The target is 3-isopropylmalate dehydratase.

Target sequence: MSELKENIIRGEVYVLTDNIDTDQILSAEYLKINPSTPEGYAQLASLAMCGLPEGSLPFIDENKGKAKYPIIVAGQNFGCGSSREHAVAALGASGVKVVLAQSYARIFFRNCVSTGELLPIAAQARLCDKLVTGDCIEIDVENQTVTLLKQGEKYQTDPIGELANIVTAGGLFSYARATGRIK

Starting binder sequence: SVAEYVRRSREIVRRDGRGQERFLALAFLADLADANEEGDEAGMQLALEEFLIMHDIIQEAANQ

Predicted complex (target, then binder):
Amino acid sequence: MSELKENIIRGEVYVLTDNIDTDQILSAEYLKINPSTPEGYAQLASLAMCGLPEGSLPFIDENKGKAKYPIIVAGQNFGCGSSREHAVAALGASGVKVVLAQSYARIFFRNCVSTGELLPIAAQARLCDKLVTGDCIEIDVENQTVTLLKQGEKYQTDPIGELANIVTAGGLFSYARATGRIK
Amino acid sequence: SVAEYVRRSREIVRRDGRGQERFLALAFLADLADANEEGDEAGMQLALEEFLIMHDIIQEAANQ
């Protein structure tokens, strides 16, 4: 418990808007890739956000096959649509640590926590309107704040409770094993 | 029946759960119900296992 008190996540953001659906995160044509193999997981990493509109700022560092940004900032209803765990796997594999959005589709939020791929943080303030891609922020998970480092402004995030520990443990089943709830 | 189990479990979670733990437990129960309607036995098993873990977390917190 005590080792999680100072869970600070700092990094550059990729800024999106409302209703970023799972087809934008990972096109349906890639759902045949098996995320349980190292090769499949690495392949999904390079495909994160592949469905963004033409003209979008690059999300993937082409040389590394990984995201340029550890943090996505978005508006309402992030992760909507029909795709499921592959979209979450692609984001986690790419190196995204946190999504910071006003709200999440139920299935996407659940998949983030159950798999432990990334931390889905909510904030009521519309931070995607206050940031541009490349800005740096600092998220204090324990104290439930986010600081916009350029502006020097601080905002509250919604409580996430024990779910942060579940994600840190690597997902729900990893957490259950670590806490002695299952074998 | 699965529908009855889901309904009763929702009542318990709404009574005893708080915050995001409650939200997540309700999400797994919705998945269980959806999988049942689709005849997705593997999906039902997974959702049930996930729910039981969350239910245990909720009940532990409620007893403290």
């Amino acid at each position: 418990m005590s080792e999680l008190k100072e869970n600070i996540i700092r990094g550059e953001v990729y800024v999106l808007t409302d209703n970023i659906d799972t087809d934008q995160i990972l096109s349906a044509e890639y759902l045949k890739i098996n995320p349980s193999t190292p090769e499949g997981y690495a392949q999904l990493a390079s495909l994160a956000m592949c469905g963004l509109p033409e003209g979008s700022l690059p999300f993937i560092d082409e040389n590394k096959g990984k995201a340029k940004y550890p943090i996505i900032v978005a508006g309402q209803n992030f992760g909507c649509g029909s795709s499921r765990e592959h979209a979450v796997a692609a984001l986690g594999a790419s190196g995204v640590k946190v999504v910071l959005a006003q709200s999440y589709a139920r299935i996407f939020f659940r998949n983030c926590v159950s798999t432990g791929e990334l931390l889905p943080i909510a904030a009521q303030a519309r931070l995607c309107d206050k940031l541009v891609t490349g800005d740096c922020i600092e998220i204090d998970v324990e104290n439930q704040t986010v600081t916009l480092l350029k502006q020097g402004e601080k905002y509250q995030t919604d409580p996430i409770g024990e779910l942060a520990n579940i994600v840190t443990a690597g997902g729900l089943f990893s957490y259950a094993r670590a806490t002695g709830r299952i074998k | 029946s699965v529908a009855e189990y889901v309904r009763r479990s929702r009542e318990i979670v709404r009574r005893d759960g708080r915050g995001q733990e409650r939200f997540l437990a309700l999400a797994f129960l919705a998945d269980l119900a959806d999988a049942n309607e689709e005849g997705d036995e593997a999906g039902m098993q997974l959702a049930l296992e996930e729910f039981l873990i969350m239910h245990d977390i909720i009940q532990e917190a409620a007893n403290q």

All structures, and every verdict on whether a mutation strengthens, weakens or preserves binding, are computed rather than measured.

The first step puts glycine in place of the binder's Gln20, threonine in place of Ile53 and serine in place of Glu60. Gln20, in helix 2, touches target Ile160 and Leu163; in helix 3, Ile53 rests on target Leu172, Phe173 and Ala176, and Glu60 pairs with target Arg181. Predicted binding is much weaker, and the parent sequence stands. Gly20 makes a backbone hydrogen bond to target Pro159, but Thr53 retains only Leu172, and Ser60 reduces the salt bridge to a hydrogen bond. Lost nonpolar packing probably contributes.

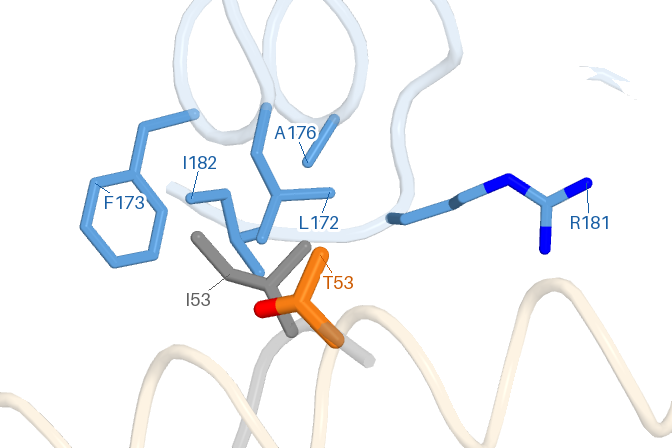
Threonine (orange) in place of Ile53 (gray), with target residues including Leu172, Phe173 and Ala176 (blue). Dashes in these pictures mark polar contacts in a single prediction; the text counts only contacts that most of the models share.

In helix 2, arginine goes in place of Phe23, aspartate in place of Ala30 and glutamate in place of Asp31. Phe23 lies against target Phe109, Ala30 grazes target Arg106, and Asp31 pairs with target Arg106 and Arg110. The predicted effect is positive, and all three mutations enter the parent sequence. Arg23 finds no lasting partner, while Asp30 forms a salt bridge with Arg106 and Glu31 with Arg110. Giving each target arginine its own carboxylate may outweigh the lost aromatic contact.

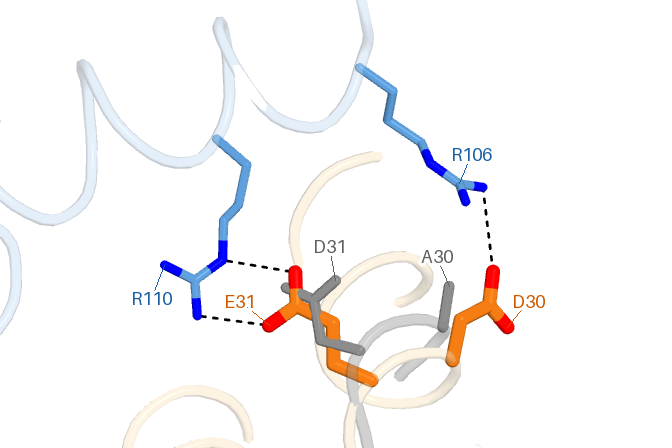
Aspartate in place of Ala30 and glutamate in place of Asp31, with target Arg106 and Arg110.

Helix 3 next receives lysine in place of Glu50, histidine in place of Met54 and valine in place of Ile57. Glu50 pairs with target Arg110 and touches target Leu172 and Phe173; Met54 also meets Leu172, and Ile57 meets target Tyr175 and Arg181. The variant underperforms badly in silico. It cannot be placed reliably on the target, though repulsion between lysine and Arg110 is one plausible cause.

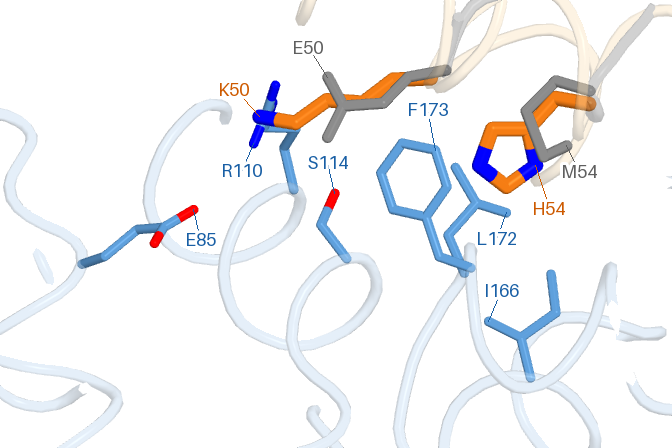
Lysine in place of Glu50 and histidine in place of Met54, overlaid on the parent's pose near target Arg110, Leu172 and Phe173.

Glutamate in place of Ile53 alters only the side chain facing target Leu172, Phe173 and Ala176. The predicted loss is large. No trustworthy binding mode emerges, presumably because this nonpolar patch cannot compensate a carboxylate for shedding its water.

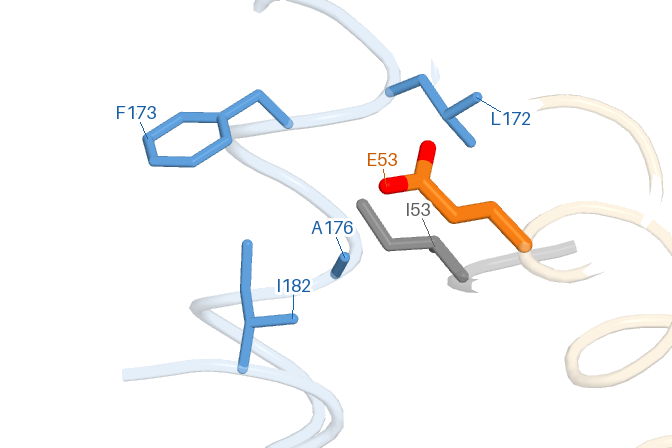
Glutamate in place of Ile53, with target Leu172, Phe173 and Ala176.

Another step combines histidine in place of Gln20, aspartate in place of Glu21 and tryptophan in place of Phe28. In the parent sequence, Gln20 touches target Phe109 and Leu163, Glu21 hydrogen-bonds to the backbone of target Glu162, and Phe28 lies against target Arg110 and Leu172. The predicted effect is strongly negative. The complex is too uncertain to interpret, but aspartate might fall short of the backbone, or tryptophan might crowd its neighbours.

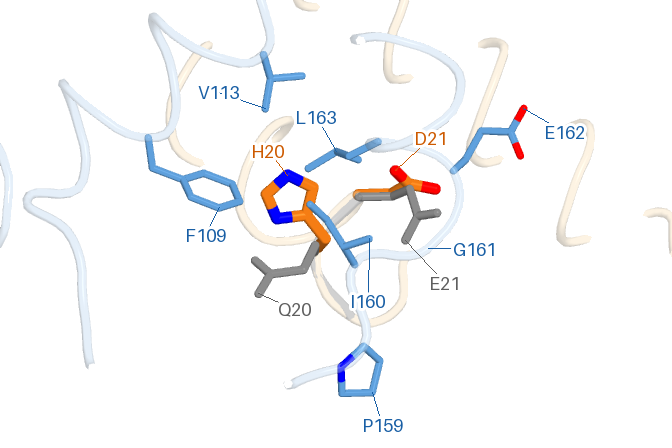
Histidine in place of Gln20 and aspartate in place of Glu21, overlaid on the parent's pose near target Phe109, Glu162 and Leu163.

Phenylalanine in place of His55 changes a helix 3 residue with no regular target partner. The mutation is predicted to be harmless but is not retained. The new ring also fails to engage the target, which likely explains the indifference.

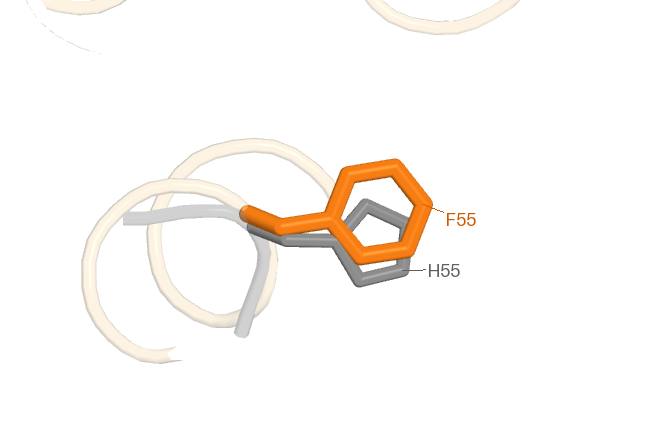
Phenylalanine in place of the binder's His55.

Aspartate in place of Leu24 comes together with valine in place of Ile57. Leu24 nestles among target Arg110, Val113 and Leu163, while Ile57 touches target Tyr175 and Arg181. Predicted binding is far weaker, with no dependable arrangement of the chains. A charge among largely nonpolar contacts is the likelier culprit, although the valine is never tested alone.

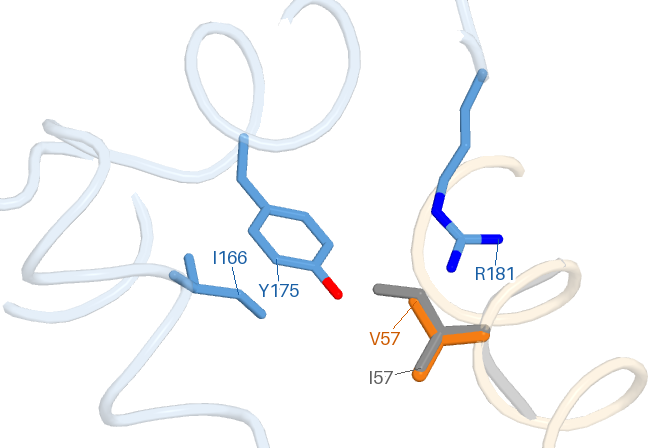
Valine in place of Ile57, overlaid on the parent's pose near target Ile166, Tyr175 and Arg181.

The next step puts methionine in place of Leu24, at that same site, and glutamine in place of Glu31, a partner of target Arg110. Predicted binding is essentially unchanged, and neither mutation is kept. Met24 preserves leucine's contacts and adds target Phe109; Gln31 hydrogen-bonds to Arg110, which loses its salt bridges to binder positions 31 and 50. Extra packing, including binder Gln20 against target Ile160, may offset the weaker electrostatics.

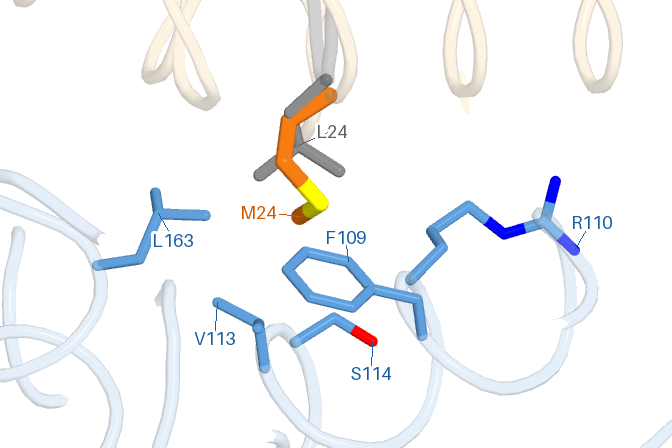
Methionine in place of Leu24, with target Phe109, Arg110, Val113 and Leu163.

Phenylalanine in place of Leu24 offers a ring to target Arg110, Val113 and Leu163. It is predicted to be very harmful. The ring reaches the same target residues as methionine, so those contacts do not explain the result. Binder Met54 does lose target Leu172, suggesting that rigid bulk disturbs the neighbouring fit.

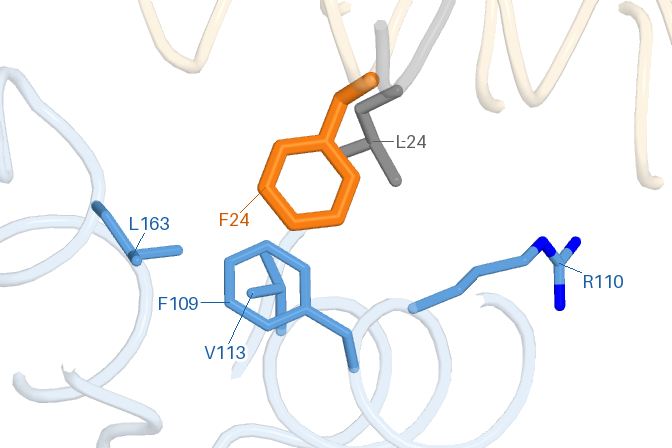
Phenylalanine in place of Leu24, with target Phe109, Arg110, Val113 and Leu163.

Phenylalanine is then tried in place of Met54, which leans on target Leu172. A large predicted loss follows. Yet the ring keeps Leu172 and adds target Ile166, while binder Leu24 gains target Phe109. The contacts offer no explanation; perhaps flexible methionine fits with less strain.

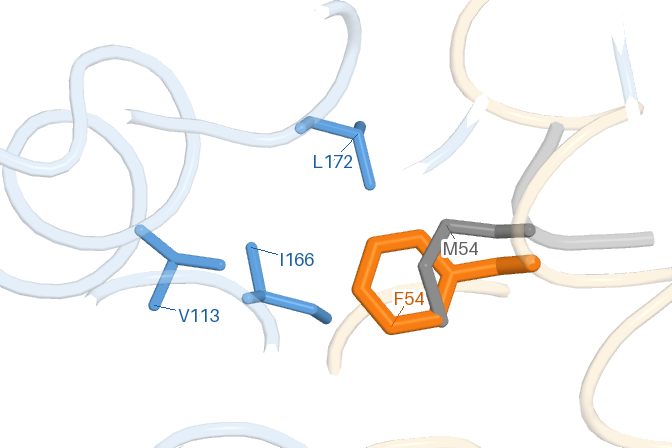
Phenylalanine in place of Met54, with target Val113, Ile166 and Leu172.

Back in helix 2, glutamate goes in place of Leu26, which has no consistent target contact, and threonine in place of Ala27, which just brushes target Arg106. The variant outperforms the parent sequence in silico and replaces it. Thr27 settles against target Arg106 and Arg110, while Glu26 remains unengaged. Threonine may fill a gap, and the added negative charge may suit the nearby arginines, but their contributions cannot be separated.

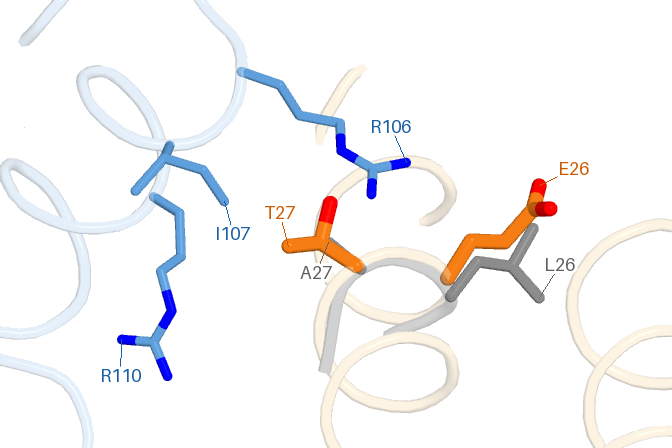
Glutamate in place of Leu26 and threonine in place of Ala27, with target Arg106, Ile107 and Arg110.

Tryptophan in place of Glu31 changes a residue salt-bridged to target Arg110. Predicted binding is weaker, so glutamate stays. The indole lies against target Ile107 and Arg110, apparently a poor exchange. Since glutamine is tolerated here alongside Met24, bulk or lost hydrogen bonding may matter as well as charge.

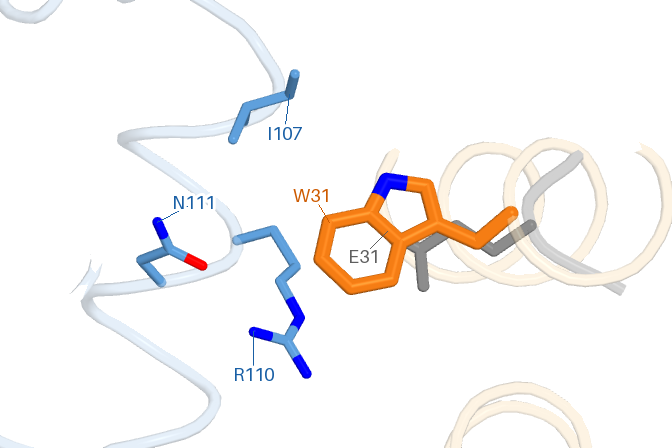
Tryptophan in place of Glu31, with target Ile107, Arg110 and Asn111.

Alanine in place of Gln20 shortens a side chain that now rests on target Phe109. The mutation is predicted to be helpful and joins the parent sequence. Ala20 only skims target Phe109, Pro159, Ile160 and Leu163, and binder Met54 shifts from target Leu172 to Leu163. A small, helix-favouring residue may let the surfaces settle together more comfortably.

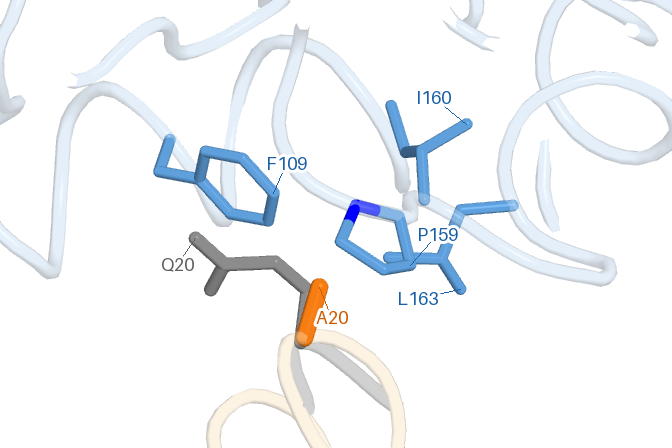
Alanine in place of Gln20, with target Phe109, Pro159, Ile160 and Leu163.

Glutamine in place of Glu50 neutralizes a residue that pairs with target Arg110 and touches target Leu172 and Phe173. The predicted effect is neutral, and the parent sequence is kept. Gln50 preserves the packing and hydrogen-bonds to Arg110, suggesting that length and polarity suffice here.

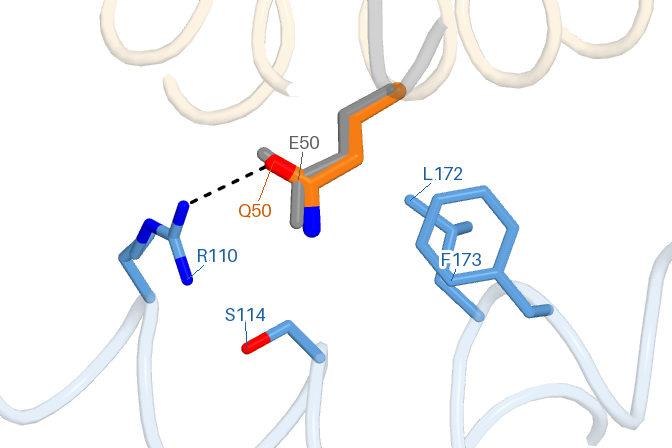
Glutamine in place of Glu50, with target Arg110, Leu172 and Phe173.

Lysine in place of Glu26, which lacks a target partner, accompanies arginine in place of Ile53, which covers target Leu172, Phe173 and Ala176. The variant underperforms severely in silico. Its position on the target is unresolved. The charge reversal may contribute, but the result fits the earlier signs that position 53 needs a nonpolar side chain.

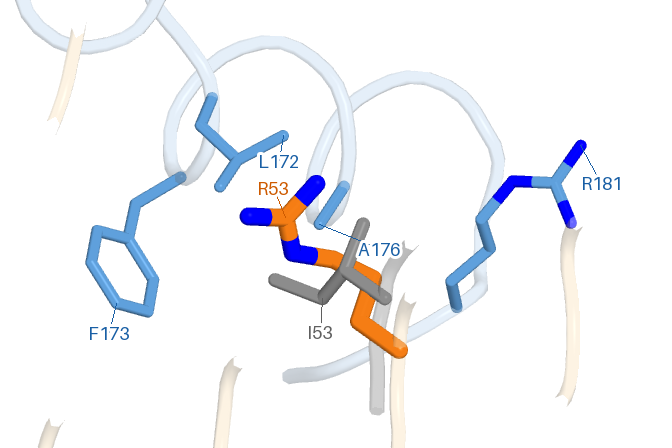
Arginine in place of Ile53, overlaid on the parent's pose near target Leu172, Phe173 and Ala176.

Aspartate in place of Glu26 shortens that same unpartnered acid. There is no appreciable predicted gain or loss, and glutamate remains. Asp26 makes only glancing contact with target Arg106, probably too little to matter.

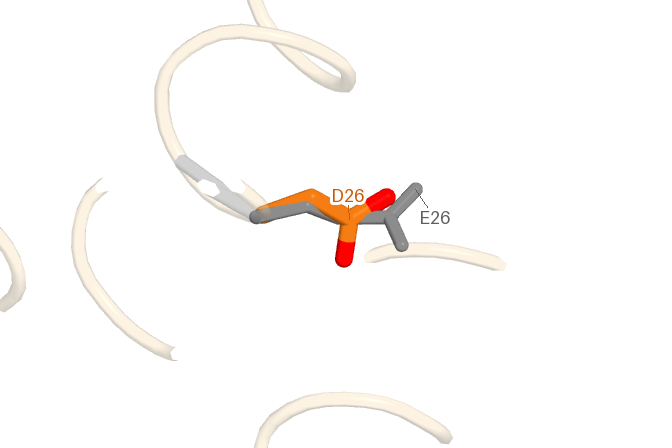
Aspartate in place of the binder's Glu26.

The best design carries Ala20, Arg23, Glu26, Thr27, Asp30 and Glu31, all in helix 2. Its predicted binding is much stronger than that of the starting binder, and its interface is modelled with confidence.

Final binder sequence: SVAEYVRRSREIVRRDGRGAERRLAETFLDELADANEEGDEAGMQLALEEFLIMHDIIQEAANQ

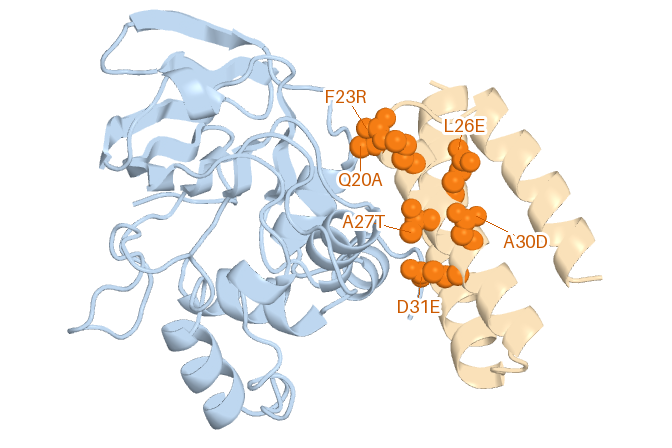
The final complex, with the target pale blue, the binder pale orange and the mutated side chains as orange spheres.

The predictions favor a binder that meets target Arg106 and Arg110 with acidic side chains at positions 30 and 31 and a compact threonine at 27, although these arrive in combined mutations. Binder position 50 accepts glutamate or glutamine, and position 20 does better with alanine than glutamine. The modelled interface also retains binder Glu21 against the backbone of target Glu162, and binder Asp56 and Glu60 against target Arg181.

For the nonpolar surface around target Val113, Leu163, Leu172 and Phe173, the predictions favor isoleucine at binder position 53, leucine or possibly methionine at 24, and methionine at 54, with Phe28 and Ile57 alongside. They argue against polar or charged residues at 53, aromatic rings at 24, 31 and 54, and probably an acid at 24 or a base at 50. On this surface, a side chain that fits appears to be worth more than one that touches more neighbours.